Fitting a Helical Minibinder to Bacterial Thymidylate Kinase

A site that mixes charged side chains, nonpolar patches and exposed loop backbone poses several chemical problems at once. A partner must cover the nonpolar surface, compensate each polar group it strips of water, and do both without crowding. The target here, bacterial thymidylate kinase, presents such a site to a helical minibinder of 91 residues. All structures and binding outcomes described are computed predictions, with no experiment behind them.

The target sequence: MRRGLFITFEGPEGAGKTTVIRAVAEHLRQRGYNVVLTREPGGTPIGDQIRTVLLSPDNNAMHPETELLLFSAARAQHVRERILPALEEGAIVLCDRFADSTLAYQGYGRGLDLPALHAITQFATGGLTPDLTILLDIDPAQGLARRRAASAQGAEWNRIDNDELALHQRVREGYLRLAAENPERWVVVDASAPVDDVIAQVIAAIEEHLKKKA

The starting binder: HSPWSTMAKLFGFDLVELMAYDFAEFAKKYIGVELTHEQAMKTSSFILEKYGYELIPLKSGEAIREWFEKNKDNKAFMDAVRDFLRKHILQ

The binder lays its first helix along the site, with its second helix and nearby loops alongside. Each round mutates the baseline, meaning the best design so far, and is judged against it.

Round one puts serine in place of Lys59, a binder loop residue whose backbone hydrogen-bonds to target Arg51. With serine, the binder is predicted to bind far more tightly, and this design becomes the baseline. Ser59 hydrogen-bonds to target Asp48, rests against Arg51 and bonds through its backbone to Arg39. A small, neutral hydroxyl probably suits this arginine-rich neighbourhood better than a long cation.

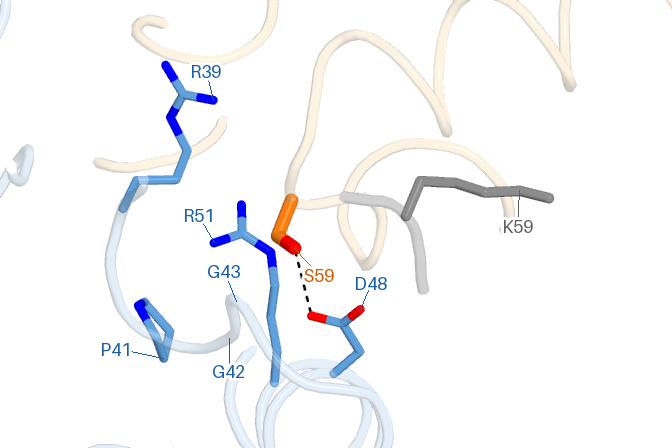
Serine (orange) in place of Lys59 (gray), with target Arg39, Asp48 and Arg51 among the blue residues and the old binder laid onto the new pose. Each close-up shows one of several predicted models, with close polar atoms joined by dashes; the description keeps to bonds found in a majority of the models.

Round two puts valine in place of Ala8, which lies against target Leu55 from the first helix. The mutant is expected to bind less avidly than the baseline and is set aside. Valine finds no partner beyond Leu55, and binder Leu18 loses touch with target Thr18. Its branched side chain may shift the helix in its seat.

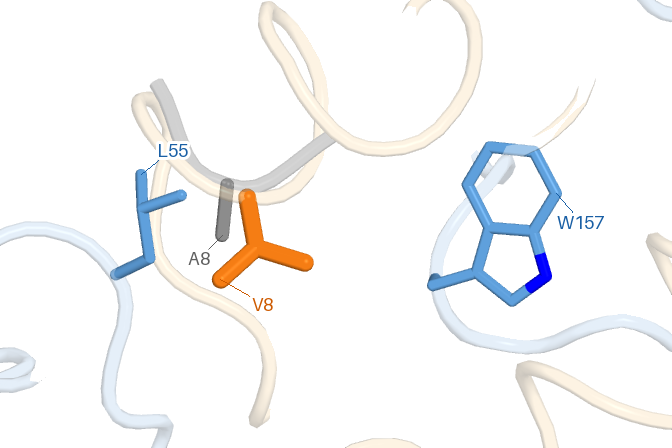
Valine in place of Ala8, with target Leu55 and Trp157.

Round three puts tryptophan in place of Lys9, a first-helix residue that forms a salt bridge with target Glu164, hydrogen-bonds to the backbone of Arg159 and lies on Trp157. The prediction: a worse binder, so lysine stays. The indole meets target Arg147, Ile160 and His168, but this packing apparently cannot repay the loss of the charge pair and hydrogen bond.

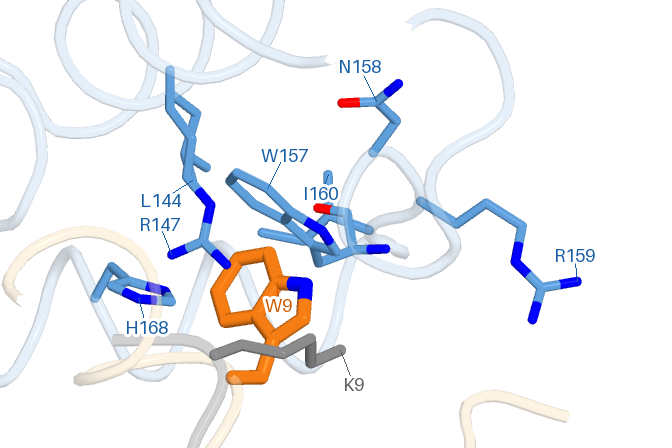
Tryptophan in place of Lys9, with target Arg147, Trp157, Arg159, Ile160 and His168.

Round four puts glutamate in place of Asp22, which sits in the first helix without lasting contact with the target. The change is computed to help binding and joins the baseline. Glu22 just reaches target Arg22, while binder Tyr21 regains contact with target Thr18. The extra methylene plausibly brings the carboxylate nearer the positive charge, and glutamate is also the better helix former.

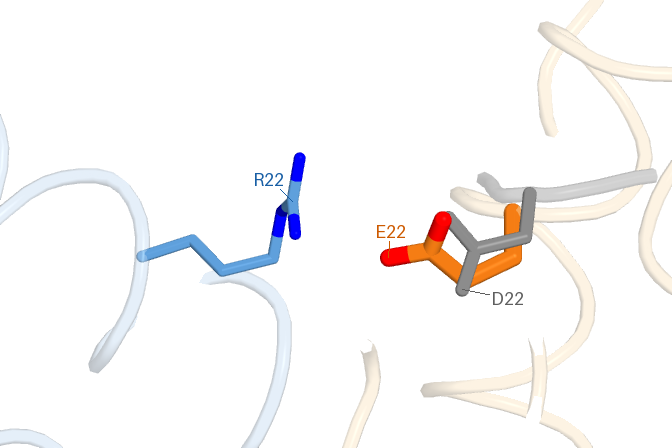
Glutamate in place of binder Asp22, with target Arg22.

Round five puts arginine in place of the neighbouring Tyr21, which covers target Thr18, Thr19 and Arg22 and hydrogen-bonds to Thr19. With arginine, the modelled binder holds the target far less tightly, and tyrosine is retained. Arg21 touches only target Arg22. Losing the threonine contacts while bringing like charges together is the likely cost.

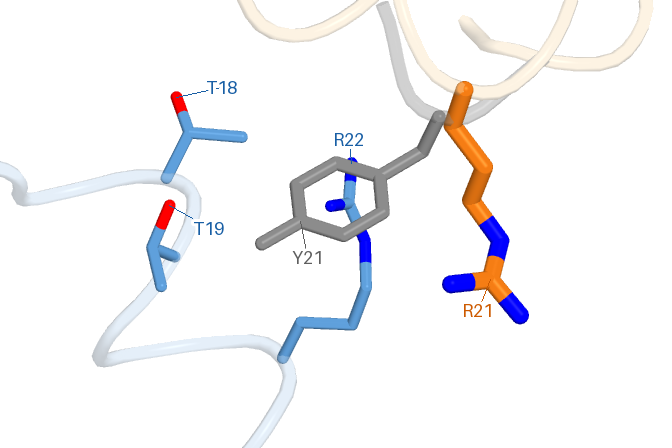
Arginine in place of Tyr21, with target Thr18, Thr19 and Arg22.

Round six puts proline in place of Glu49, a second-helix residue that lies along target Ala155, Glu156 and Trp157 and hydrogen-bonds to the Glu156 backbone. This mutant is predicted to bind far less avidly than the baseline and is dropped. Proline merely grazes Trp157. Having no amide hydrogen, it probably disturbs its own helix as well as releasing the target loop.

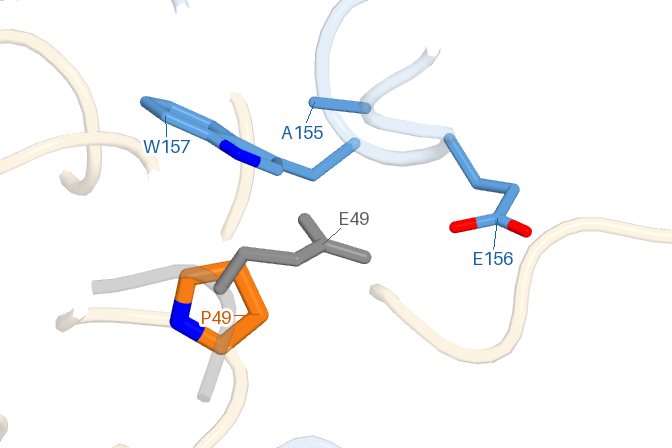
Proline in place of Glu49, with target Ala155, Glu156 and Trp157.

Round seven puts methionine in place of Leu10 and histidine in place of Lys42. The first-helix leucine touches target Glu13, Arg97 and Tyr105, and the second-helix lysine bonds backbone to backbone with Ala150. The computed result: a worse binder, and neither mutation is kept. His42 preserves the backbone bond and adds target Ser151, whereas Met10 loses Arg97. Poorer packing by methionine is a reasonable suspicion, although the effects cannot be separated.

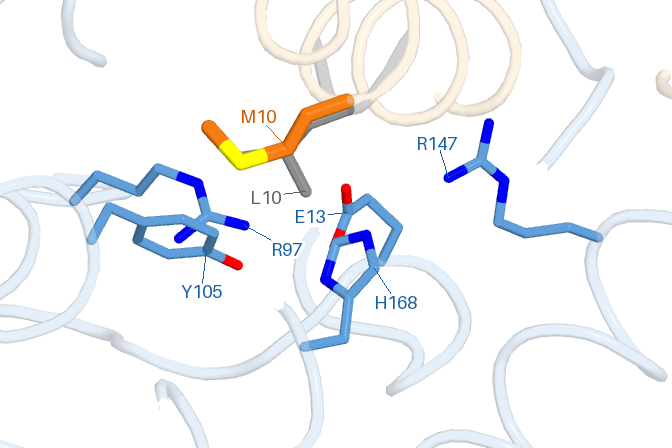
Methionine in place of Leu10, with target Glu13, Arg97 and Tyr105.

Round eight puts lysine in place of Ser45, which touches target Ser151 from the second helix and hydrogen-bonds to the backbone of Ala152. The change is predicted to hurt binding severely and is discarded. Lysine reaches target Trp157 and the Arg147 backbone, but the Ala152 bond disappears, as do those from binder Lys42 and Glu49 to the target backbone. A long side chain seems to pry apart closely fitted surfaces.

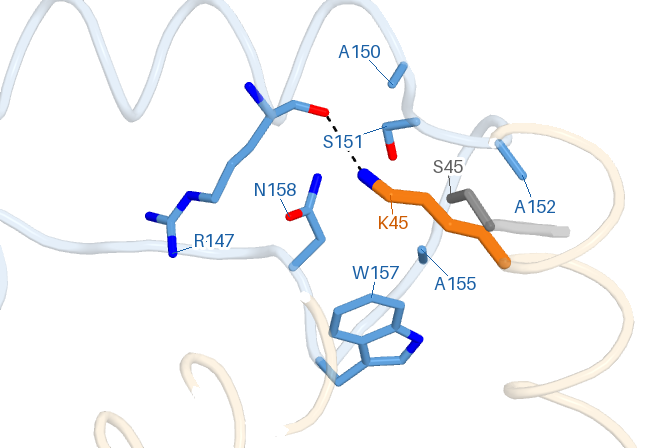
Lysine in place of Ser45, with target Arg147, Ser151, Ala152 and Trp157.

Round nine puts leucine in place of Gly12 and isoleucine in place of Gly52, in the first and second helices respectively. Gly12 only brushes target Trp157, and Gly52 has no steady partner. With both mutations, the binder is expected to bind more tightly, and the pair enters the baseline. Leu12 spans target Leu55 and Trp157, Ile52 meets Pro57, and contacts near the binder's amino terminus rearrange. Covering nonpolar surface and stiffening the helices may both contribute, but neither mutation can be credited alone.

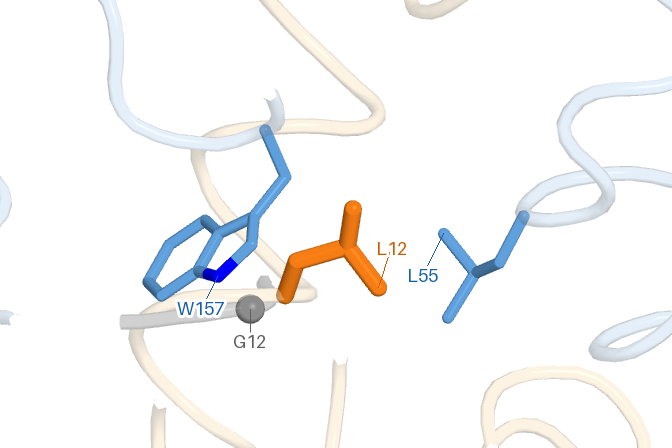
Leucine in place of Gly12, with target Leu55 and Trp157.

Round ten puts tyrosine in place of Leu15 and glutamate in place of Leu58. The former skims target Arg51 from the first helix, and the latter, in a loop, hydrogen-bonds to it through the backbone. The double mutant is computed to bind less avidly than the baseline, which stands. Tyr15 settles against Arg51, but Glu58 makes no lasting contact and binder Phe11 parts from target Leu55. These losses may outweigh the new packing.

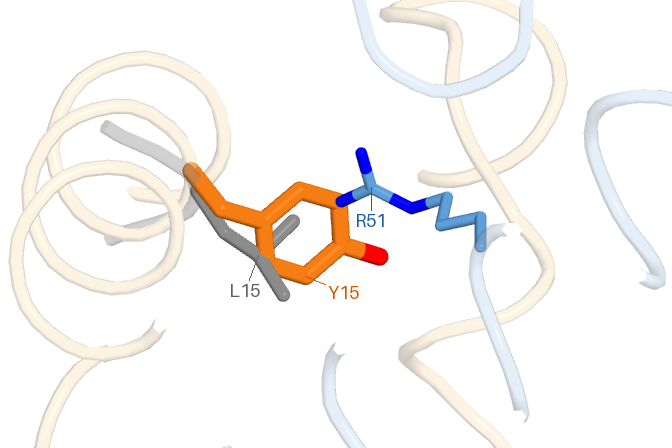
Tyrosine in place of Leu15, with target Arg51.

Round eleven puts serine in place of Pro3 and asparagine in place of Phe11. The loop proline touches target Pro57 and Glu156, while the first-helix phenylalanine sits among Glu40, Pro41, Leu55, Phe71 and Arg97. The prediction: a far worse binder, which is not pursued. It cannot be placed reliably on the target, so its contacts are unknown. Exchanging an enclosed ring for a small amide is the likelier cause, though the proline's share is untested.

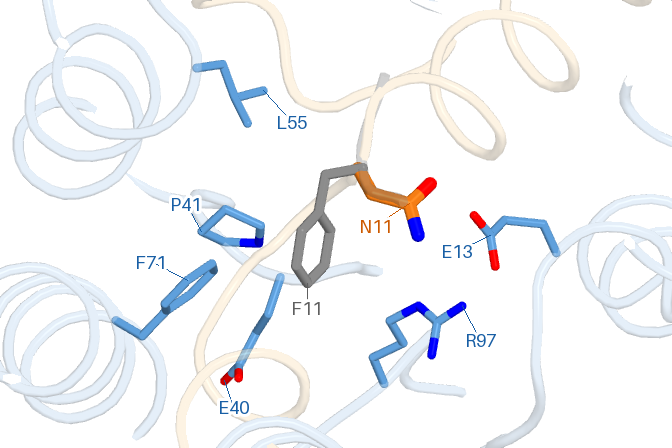
Asparagine in place of Phe11, with the variant laid onto the earlier design's pose beside target Pro41, Leu55, Phe71 and Arg97.

Round twelve puts tyrosine in place of Phe13, a first-helix residue lying against target Glu13, Arg147 and Trp157. The change is about neutral for predicted binding, and the baseline keeps phenylalanine. Tyrosine holds the same partners and adds target Gly14, so its hydroxyl seems to be accommodated without real benefit.

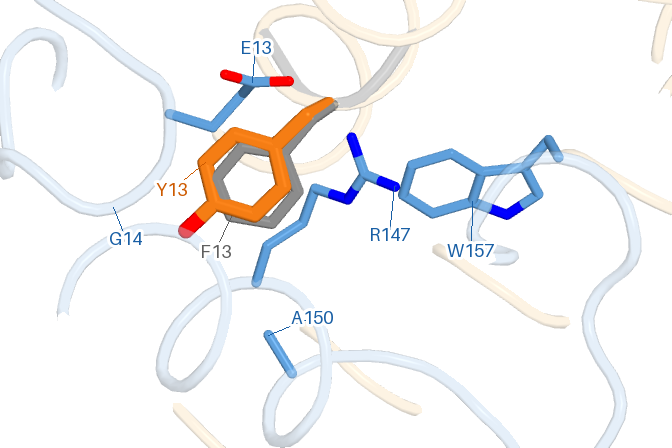
Tyrosine in place of binder Phe13, with target Glu13, Gly14, Arg147 and Trp157.

Round thirteen puts arginine in place of Leu58, the loop residue whose backbone bonds to target Arg51. With arginine, the modelled binder holds the target about as tightly, and the baseline is unchanged. Arg58 makes only glancing contact with Arg51, suggesting that little depends on leucine here.

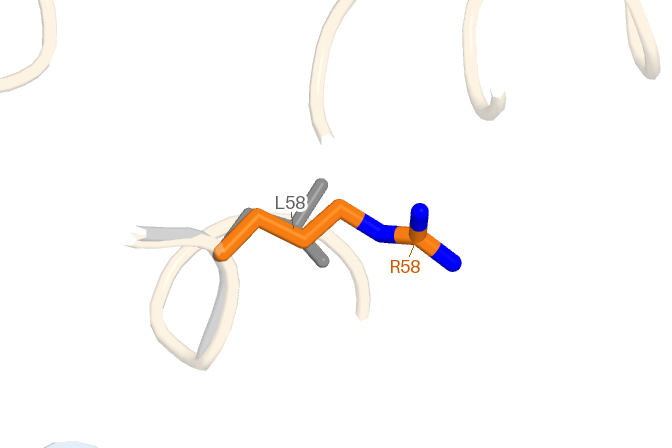
Arginine in place of Leu58, with no target residue near enough to draw.

Round fourteen puts isoleucine in place of both Phe13 and Leu18 in the first helix. The ring touches target Glu13, Arg147 and Trp157, and the leucine touches Arg39. The mutant is expected to bind much as the baseline does and is not adopted. Each isoleucine keeps its predecessor's partners, which suggests that binder position 13 does not require an aromatic ring.

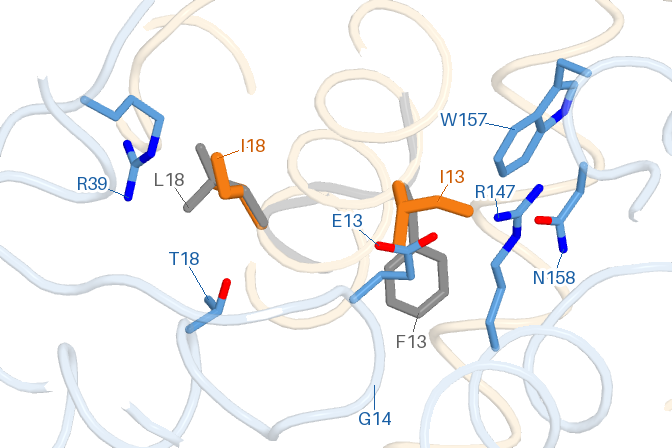
Isoleucines in place of Phe13 and Leu18, with target Glu13, Arg39, Arg147 and Trp157.

Round fifteen puts tyrosine in place of Thr6 and asparagine in place of Phe13. Thr6, early in the first helix, touches target Glu164 and Leu167, and Phe13 has the partners just described. The computed result: no appreciable change in binding, and the baseline stands. Tyr6 adds target Tyr105 and a hydrogen bond to His168, while Asn13 keeps the ring's neighbours and hydrogen-bonds to target Glu13. The new bonds may only repay the cost of displacing water, or the mutations may offset each other.

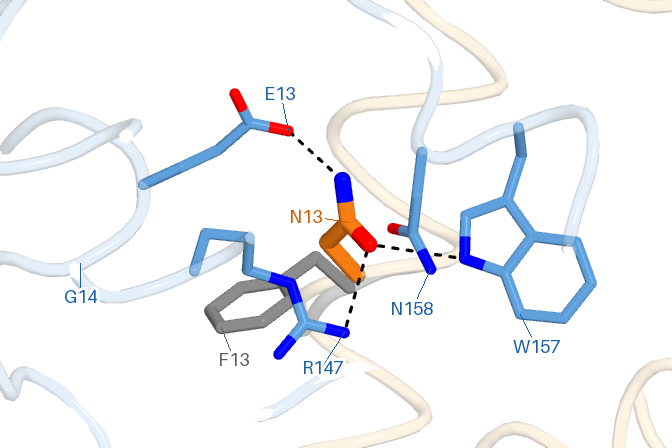
Asparagine in place of binder Phe13, with target Glu13, Arg147 and Trp157.

Round sixteen puts phenylalanine in place of Leu12 and leucine in place of Glu17, both in the first helix. Leu12 bridges target Leu55 and Trp157, and Glu17 hydrogen-bonds to Thr18. The combined change is predicted to hurt binding and is left behind. Phe12 retains only Trp157, Leu17 touches Thr18 without bonding, and binder Trp4 and Ser5 lose hydrogen bonds to the target. An ill-fitting ring, the missing carboxylate or both could be responsible.

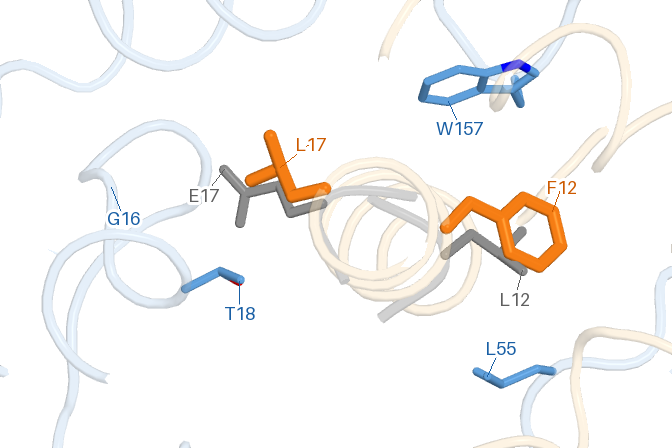
Phenylalanine in place of Leu12 and leucine in place of Glu17, with target Thr18, Leu55 and Trp157.

Round seventeen again puts tyrosine in place of Phe13, beside target Glu13, Arg147 and Trp157, now with alanine in place of Gly61, a third-helix residue lacking a steady target partner. With this pair, the binder is computed to bind about as tightly, and neither mutation is carried forward. Tyr13 again adds target Gly14, and Ala61 scarcely reaches Arg39. Since tyrosine alone is neutral, the added methyl group appears to matter little.

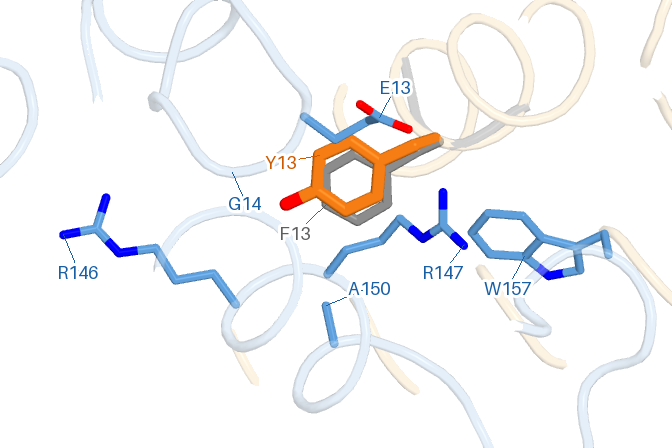
Tyrosine in place of Phe13, with target Glu13, Gly14, Arg146, Arg147 and Trp157.

Round eighteen puts lysine in place of Leu18 and arginine in place of Ser45. The leucine rests on target Arg39, while the serine fits against Ser151 and hydrogen-bonds to Trp157 and the Ala152 backbone. The mutant is predicted to bind less avidly than the baseline and is set aside. Lys18 gains a salt bridge to target Asp96, but Arg45 trades the serine's bonds for contact with target Arg148, Trp157 and Asn158. As in round eight, length at position 45 is the probable liability, though Lys18 is not tested alone.

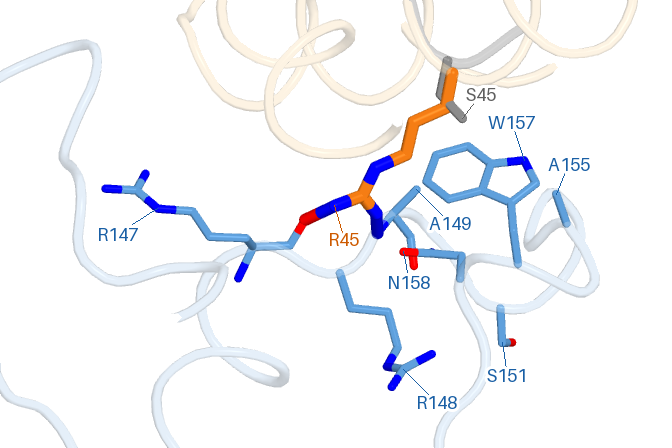
Arginine in place of Ser45, with target Arg148, Ser151, Trp157 and Asn158.

The best design overall is the baseline from round nine, carrying Leu12, Glu22, Ile52 and Ser59. It is predicted to bind far better than the start, and its interface is modelled with confidence.

Its sequence: HSPWSTMAKLFLFDLVELMAYEFAEFAKKYIGVELTHEQAMKTSSFILEKYIYELIPLSSGEAIREWFEKNKDNKAFMDAVRDFLRKHILQ

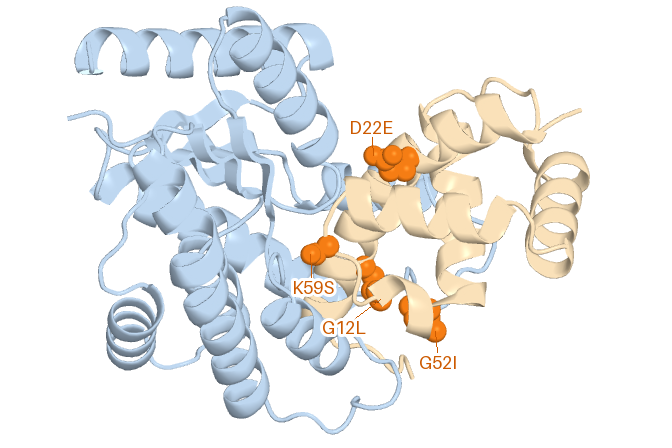
The whole final complex, with the target pale blue, the binder pale orange and the side chains that differ from the start as orange spheres.

The predictions favor a first helix with a nonpolar centre and well-matched polar groups around it. Binder Met7, Leu10 and Phe11 together cover target Phe71, Arg97 and Tyr105, Leu12 spans target Leu55 and Trp157, and position 8 fares better with alanine than valine. In the final model, binder Lys9 pairs with target Glu164, Glu22 with target Arg22, and the untested Asp14 with target Lys17 and Arg97. Binder Glu17 and Tyr21 supply hydrogen bonds to target Thr18 and Thr19.

Beyond that helix, the predictions favor small hydroxyl side chains at binder positions 45 and 59, glutamate over proline at 49, and isoleucine at 52 in company with Leu12. Binder positions 13, 58 and 61 accept some variation without evident gain. The mutations to avoid are those that put a cation beside target Arg22, a long side chain at 45 or proline at 49, or that remove the charge at 9 or, most likely, the ring at 11. At this site, new contacts seldom improve predicted binding when they displace well-placed polar bonds.